Target, the PNT domain of bovine ETS-related transcription factor Elf-5: YPAFEHQTACDSYWTSVHPEYWTKRHVWEWLQFCCDQYKLDANCISFCHFNISGLQLCGMTQEEFMEAAGVCGEYLYFILQSIRSQG

Starting design, a 94-residue minibinder: SKEIRRQIRAVREMIKIADDALNGKLDEKLIRRLMKSQSLSEAIRLGAAANAYAAKKLKNAKKISKKEKRQTKRMLKFLRDKLKEKLEALEAAQ

Modelled complex:
Amino acid sequence: YPAFEHQTACDSYWTSVHPEYWTKRHVWEWLQFCCDQYKLDANCISFCHFNISGLQLCGMTQEEFMEAAGVCGEYLYFILQSIRSQG
Amino acid sequence: SKEIRRQIRAVREMIKIADDALNGKLDEKLIRRLMKSQSLSEAIRLGAAANAYAAKKLKNAKKISKKEKRQTKRMLKFLRDKLKEKLEALEAAQ
């Protein structure tokens, strides 16, 4: 059951995980963080479209972000690319 | 308090980075310091990272489309405006 121990260690906050390895929980935490810090209107965000893993999130195009979250999607996409460029 | 004053200083530096980037300037030393600071909140470090990303794209304006350049400037102005709102709130709280 060694994978479970690594999974427990990977239950840290999203800031300590590379976006491609974010769990659905990390993606959700990141969305909440962005809305709170950048005053994005959470009502514009289709959270059901973001019930996905970080791998799936990183595969989304800018257009897909905008379809899921409108103007907020454009900002979310930009922020995600900025995080990914740190690596 | 001292924590609030530290946040105010950091936010002012991020606004300067954004203004510099919009004017074709890039203070890489300042950006790197903010992104790596252990004493600053994760929000501030991520804000510095977003500003750095935007600034690097604008510095390479010849390599990106006119649409990407406009988008990058719009995003940078948006982030700067949000930082200004945060600065006003922090100043009111000290």
């Amino acid at each position: 059951y060694p994978a479970f121990e690594h999974q427990t260690a990977c239950d840290s906050y999203w800031t300590s995980v590379h976006p491609e390895y974010w769990t659905k929980r990390h993606v959700w935490e990141w969305l909440q963080f962005c809305c709170d810090q950048y005053k994005l209107d959470a009502n514009c965000i289709s959270f059901c479209h973001f019930n996905i893993s970080g791998l799936q999130l990183c595969g989304m195009t800018q257009e897909e972000f905008m379809e899921a979250a409108g103007v907020c999607g454009e900002y979310l996409y930009f922020i995600l690319q900025s995080i990914r460029s740190q690596g | 308090s001292k924590e609030i004053r530290r946040q105010i200083r950091a936010v002012r530096e991020m606004i300067k980075i954004a203004d510099d980037a919009l004017n074709g300037k890039l203070d890489e030393k300042l950006i790197r310091r903010l992104m790596k600071s252990q004493s600053l909140s994760e929000a501030i470090r991520l804000g510095a990272a977003a500003n750095a990303y935007a600034a690097k794209k604008l510095k390479n304006a010849k390599k990106i489309s006119k649409k990407e350049k406009r988008q990058t400037k719009r995003m940078l102005k948006f982030l700067r405006d949000k930082l200004k709102e945060k600065l006003e709130a922090l100043e009111a709280a000290q």

The site on the target is mostly helical. One side presents Phe33, Gln37 and Tyr38, followed by the loop residues Lys39 and Leu40. The other runs from Glu74 through Tyr75, Phe78, Ile79 and Ile83 to Gln86, and Gln62 and the loop from Tyr13 to Thr15 also contribute. All structures and changes in binding described here are computed, and none has been confirmed by measurement.

## Variant 1: F78H

F78H puts a smaller, more polar ring in place of the binder's Phe78, in helix 4. The starting design has no reliable placement on the target, so the old residue's contacts are unknown. For binding to the target, the mutation is predicted to be harmful. The variant cannot be placed reliably either, leaving no structural explanation, and Phe78 stays.

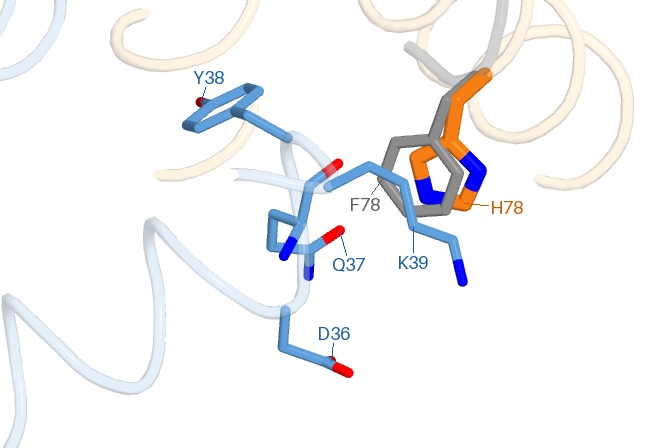
F78H near target Asp36, Gln37, Tyr38 and Lys39, with the old binder laid onto the new pose, the old side chain gray, the new one orange and target residues blue. Here and below, any dashes link polar atoms that lie close in one sampled model; a bond that most other predictions lack is treated as absent in the text.

## Variant 2: A49M

A49M lengthens the binder's Ala49, in helix 3, whose contacts are likewise unknown. Following this mutation, predicted binding is enhanced. Met49 lies against target Gln86, suggesting that a long, flexible side chain reaches surface that a methyl group cannot. This variant becomes the working design.

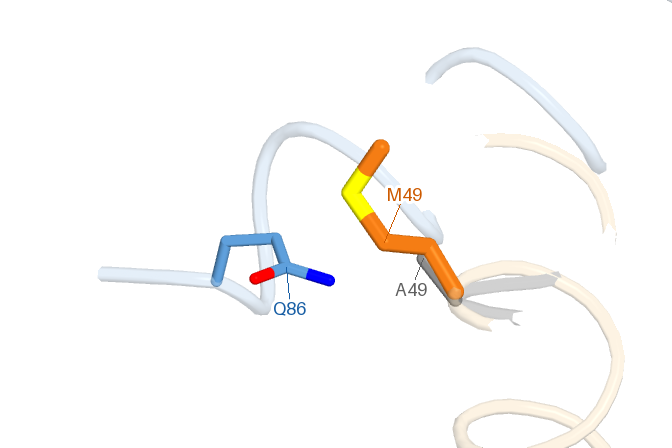
A49M beside target Gln86.

## Variant 3: F78K

F78K places a charge at the binder's Phe78, which now rests against target Tyr38 and Tyr75. With lysine in place, the target is expected to be engaged far worse than by the working design. No dependable bound arrangement emerges. The two tyrosines probably favor a nonpolar ring over a flexible, charged chain, and the mutation is dropped.

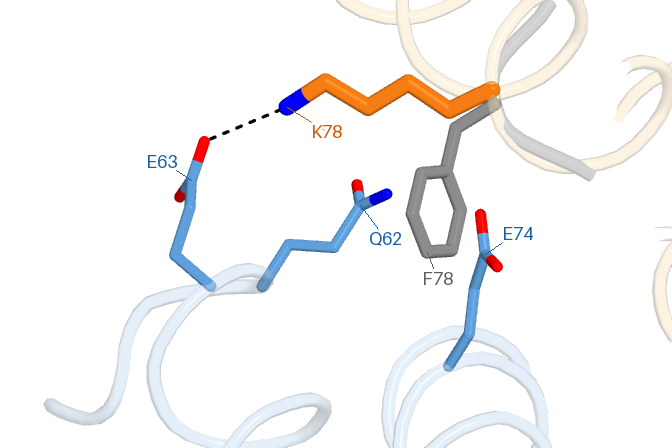
F78K with target Gln62, Glu63 and Glu74, the old binder laid onto the new pose.

## Variant 4: M75N

M75N alters the binder's Met75, a helix 4 residue in contact with target Glu74, Tyr75 and Phe78. As far as modelled binding goes, it is highly detrimental. The binder's placement becomes uncertain, plausibly because asparagine is too short and polar to cover this aromatic patch. Met75 is retained.

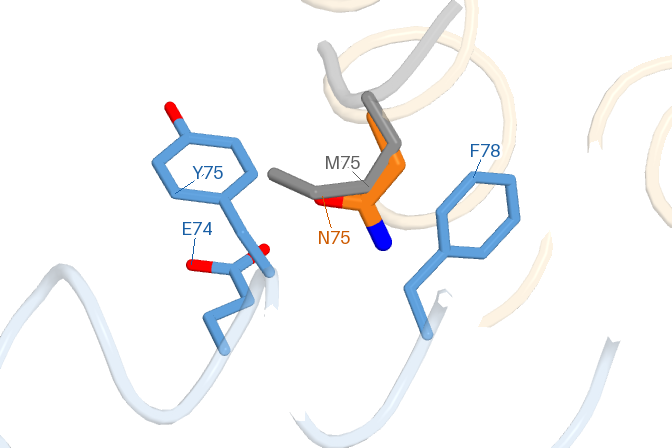
M75N near target Glu74, Tyr75 and Phe78.

## Variant 5: F78Y

F78Y adds a hydroxyl to the binder ring that meets target Tyr38 and Tyr75. Versus the working design, the variant is predicted to bind worse. Its contacts cannot be assigned with confidence, but aromatic character alone seems insufficient: the hydroxyl may crowd the site or be costly to bury. The working design is unchanged.

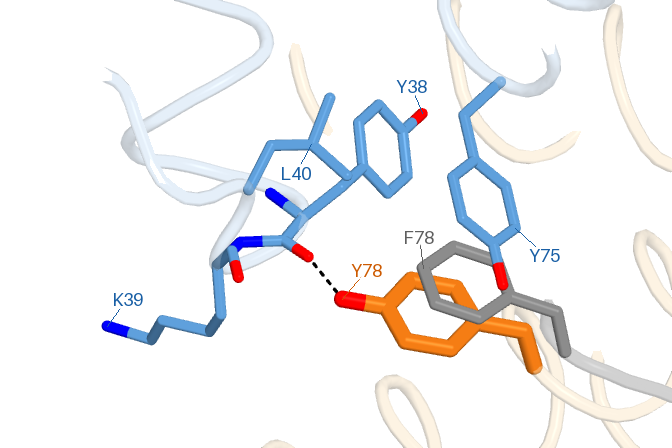
F78Y among target Tyr38, Lys39, Leu40 and Tyr75.

## Variant 6: Q71M

Q71M replaces the binder's Gln71, in helix 4, which forms a hydrogen bond with target Gln62. Grafting it onto the working design leaves the computed grip on the target about the same.

Met71 gives up the hydrogen bond and leans on target Gln62, Glu74 and Phe78. Elsewhere, binder Met49 reaches target Ile83, binder Lys57 meets target Phe78 and binder Lys67 forms a salt bridge with target Glu63, while binder Met75 loses touch with target Glu74. The gains and losses appear to cancel, and the mutation is not carried forward.

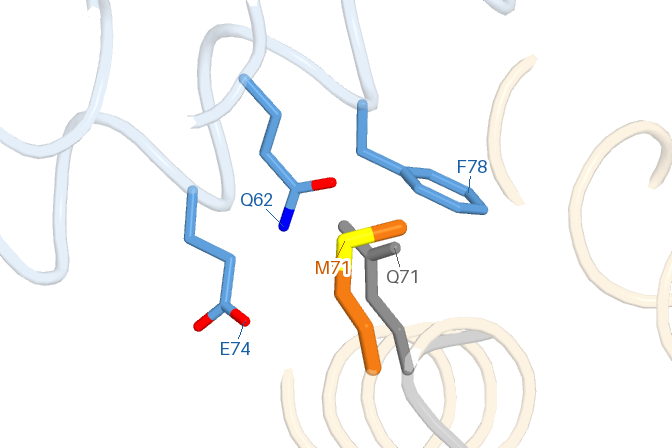
Q71M beside target Gln62, Glu74 and Phe78.

## Variant 7: R74H

R74H changes the binder's Arg74, in helix 4, the salt-bridge partner of target Glu74. For predicted binding, the mutation is harmful. The variant has no trustworthy pose. Histidine is shorter and mostly uncharged at neutral pH, so it probably cannot maintain the ion pair, and Arg74 stays.

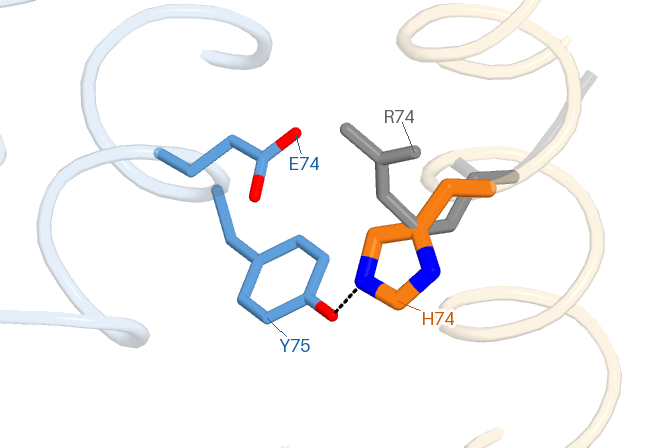
R74H near target Glu74 and Tyr75.

## Variant 8: T72F

T72F installs a large ring at the binder's Thr72, a helix 4 residue that only grazes target Phe78. Following the mutation, modelled binding is sharply reduced. The binder no longer settles into a clear position. A light contact need not mean spare room, and the ring may obstruct the approach of helix 4 or disturb the binder's own packing. Thr72 is kept.

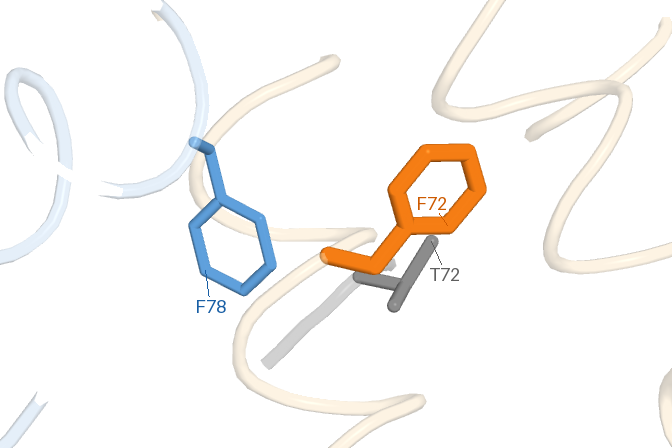
T72F beside target Phe78.

## Variant 9: M35L

M35L substitutes a branched side chain for the binder's Met35, in helix 2, which just brushes target Gln86. With leucine in place, the target is predicted to be engaged better than by the working design. Leu35 makes the same faint contact, so the interface does not explain the gain, although leucine might steady the binder's fold. M35L joins A49M in the working design.

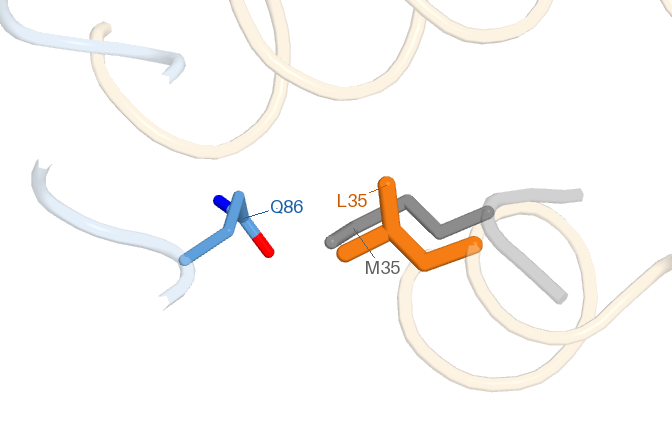
M35L near target Gln86.

## Variant 10: F78N

F78N puts a small amide where the binder's Phe78 sits against target Tyr38 and Tyr75. As far as binding the target goes, the prediction is strongly detrimental. No convincing complex is obtained, in keeping with the loss of a broad nonpolar surface against the tyrosines. The variant is set aside.

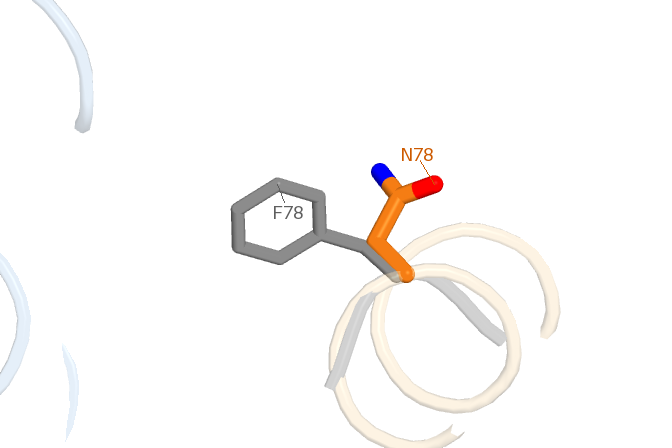
F78N with the old binder laid onto the new pose and no target residue close enough to be drawn.

## Variant 11: G47F

G47F adds an aromatic side chain at the binder's Gly47, in helix 3, which makes only marginal contact with target Tyr38. Versus the working design, the variant is expected to bind far better.

Phe47 packs against target Gln37 and Tyr38. Its neighbor, binder Leu46, gains contact with target Trp14 and a backbone hydrogen bond to target Tyr38, and binder Lys86 now forms a hydrogen bond with target Gln37. The ring likely fills vacant space and helps seat the surrounding residues, while replacing glycine may also stabilize the helix. G47F is added to the working design.

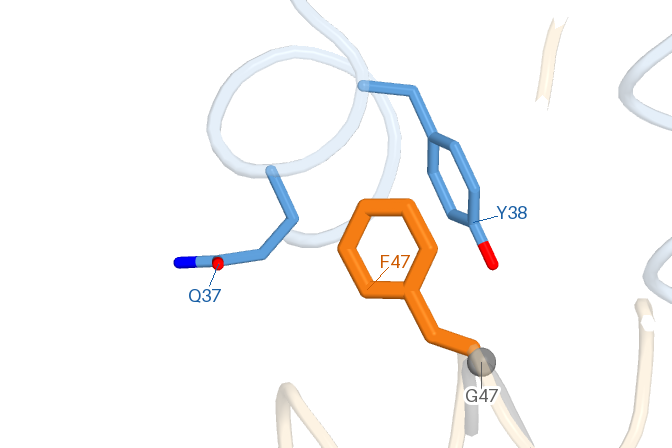
G47F beside target Gln37 and Tyr38.

## Variant 12: Q71M

Q71M is now made in a design carrying Leu35 and Phe47, where binder Gln71 forms its hydrogen bond with target Gln62 and also touches target Glu74 and Phe78. Grafting it onto the working design slightly loosens the predicted grip.

Met71 keeps the contacts with target Glu74 and Phe78 but loses Gln62, while binder Glu85 gains a salt bridge with target Lys39. Because glutamine already supplies the packing here, methionine may offer little in return for the lost hydrogen bond. Gln71 remains.

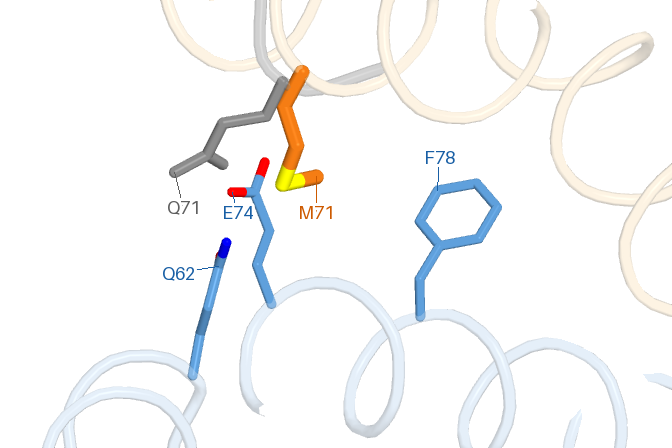
Q71M with target Gln62, Glu74 and Phe78.

## Variant 13: F78L

F78L puts a smaller hydrophobic side chain at the binder's Phe78, which now contacts target Tyr38, Leu40 and Tyr75. For binding to the target, the mutation is computed to be very harmful.

Leu78 reaches only Tyr38 of the three. Binder Gln71 gains a hydrogen bond to the backbone of target Glu74, binder Arg74 gains one to target Tyr75, and binder Met75 meets target Tyr38. In helix 3, however, binder Ala43 loses target Gln37, and binder Leu46 loses both its packing and its backbone hydrogen bond with target Tyr38. Leucine seems to underfill the site and shift the wider interface, so it is not adopted.

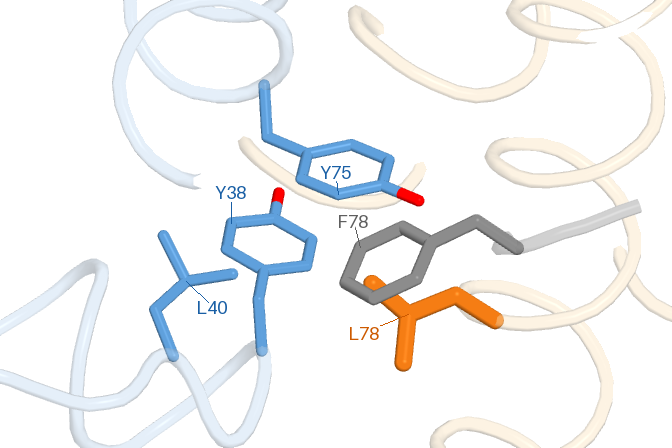
F78L among target Tyr38, Leu40 and Tyr75.

## Variant 14: F78M

F78M swaps the same binder ring, lying against target Tyr38, Leu40 and Tyr75, for a flexible nonpolar chain. Following the mutation, predicted binding is greatly reduced.

Met78 touches both tyrosines but misses target Leu40. Binder Lys82 gains a hydrogen bond to the backbone of target Tyr38 and contact with target Lys39, which also pairs with binder Glu85. Meanwhile, binder Leu46 loses its backbone hydrogen bond to target Tyr38 and its contact with target Ile79, and binder Met49 loses target Ile83. Hydrophobicity apparently cannot stand in for the ring's flat, rigid shape, and Phe78 is retained.

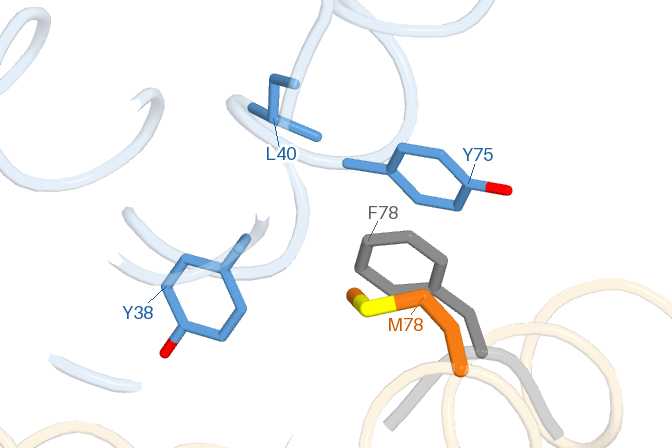
F78M among target Tyr38, Leu40 and Tyr75.

## What the target wants

The best design is variant 11, carrying M35L+G47F+A49M: SKEIRRQIRAVREMIKIADDALNGKLDEKLIRRLLKSQSLSEAIRLFAMANAYAAKKLKNAKKISKKEKRQTKRMLKFLRDKLKEKLEALEAAQ

It is predicted to bind far better than the starting design, with moderate confidence in the modelled interface.

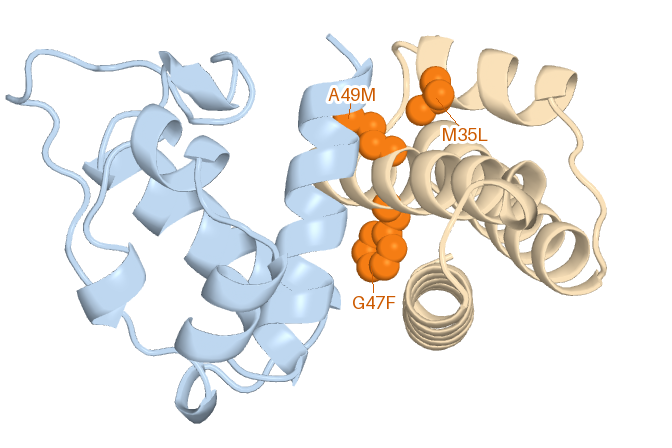
The whole final complex, with the target pale blue, the binder pale orange and the side chains that differ from the start as orange spheres.

The predictions favor a largely hydrophobic face built from binder helices 3 and 4. On helix 3, they favor a ring at position 47 against target Gln37 and Tyr38, and a long nonpolar chain at 49 against target Ile83 and Gln86. Binder Leu46 and Tyr53 also make broad contacts, though neither is varied. On helix 2, leucine is preferred to methionine at 35 for reasons that remain unclear.

On helix 4, the predictions favor phenylalanine at 78 against target Tyr38, Leu40 and Tyr75, and methionine at 75 over target Tyr75, Phe78 and Ile79. Polar partners border this patch: binder Arg74 pairs with target Glu74, and binder Gln71, preferred at most slightly to methionine, bonds to target Gln62.

The changes to avoid, by these predictions, are histidine at binder position 74, a short polar residue at 75, a bulky ring at 72 and every tested replacement of Phe78, including ones as conservative as tyrosine, leucine and methionine.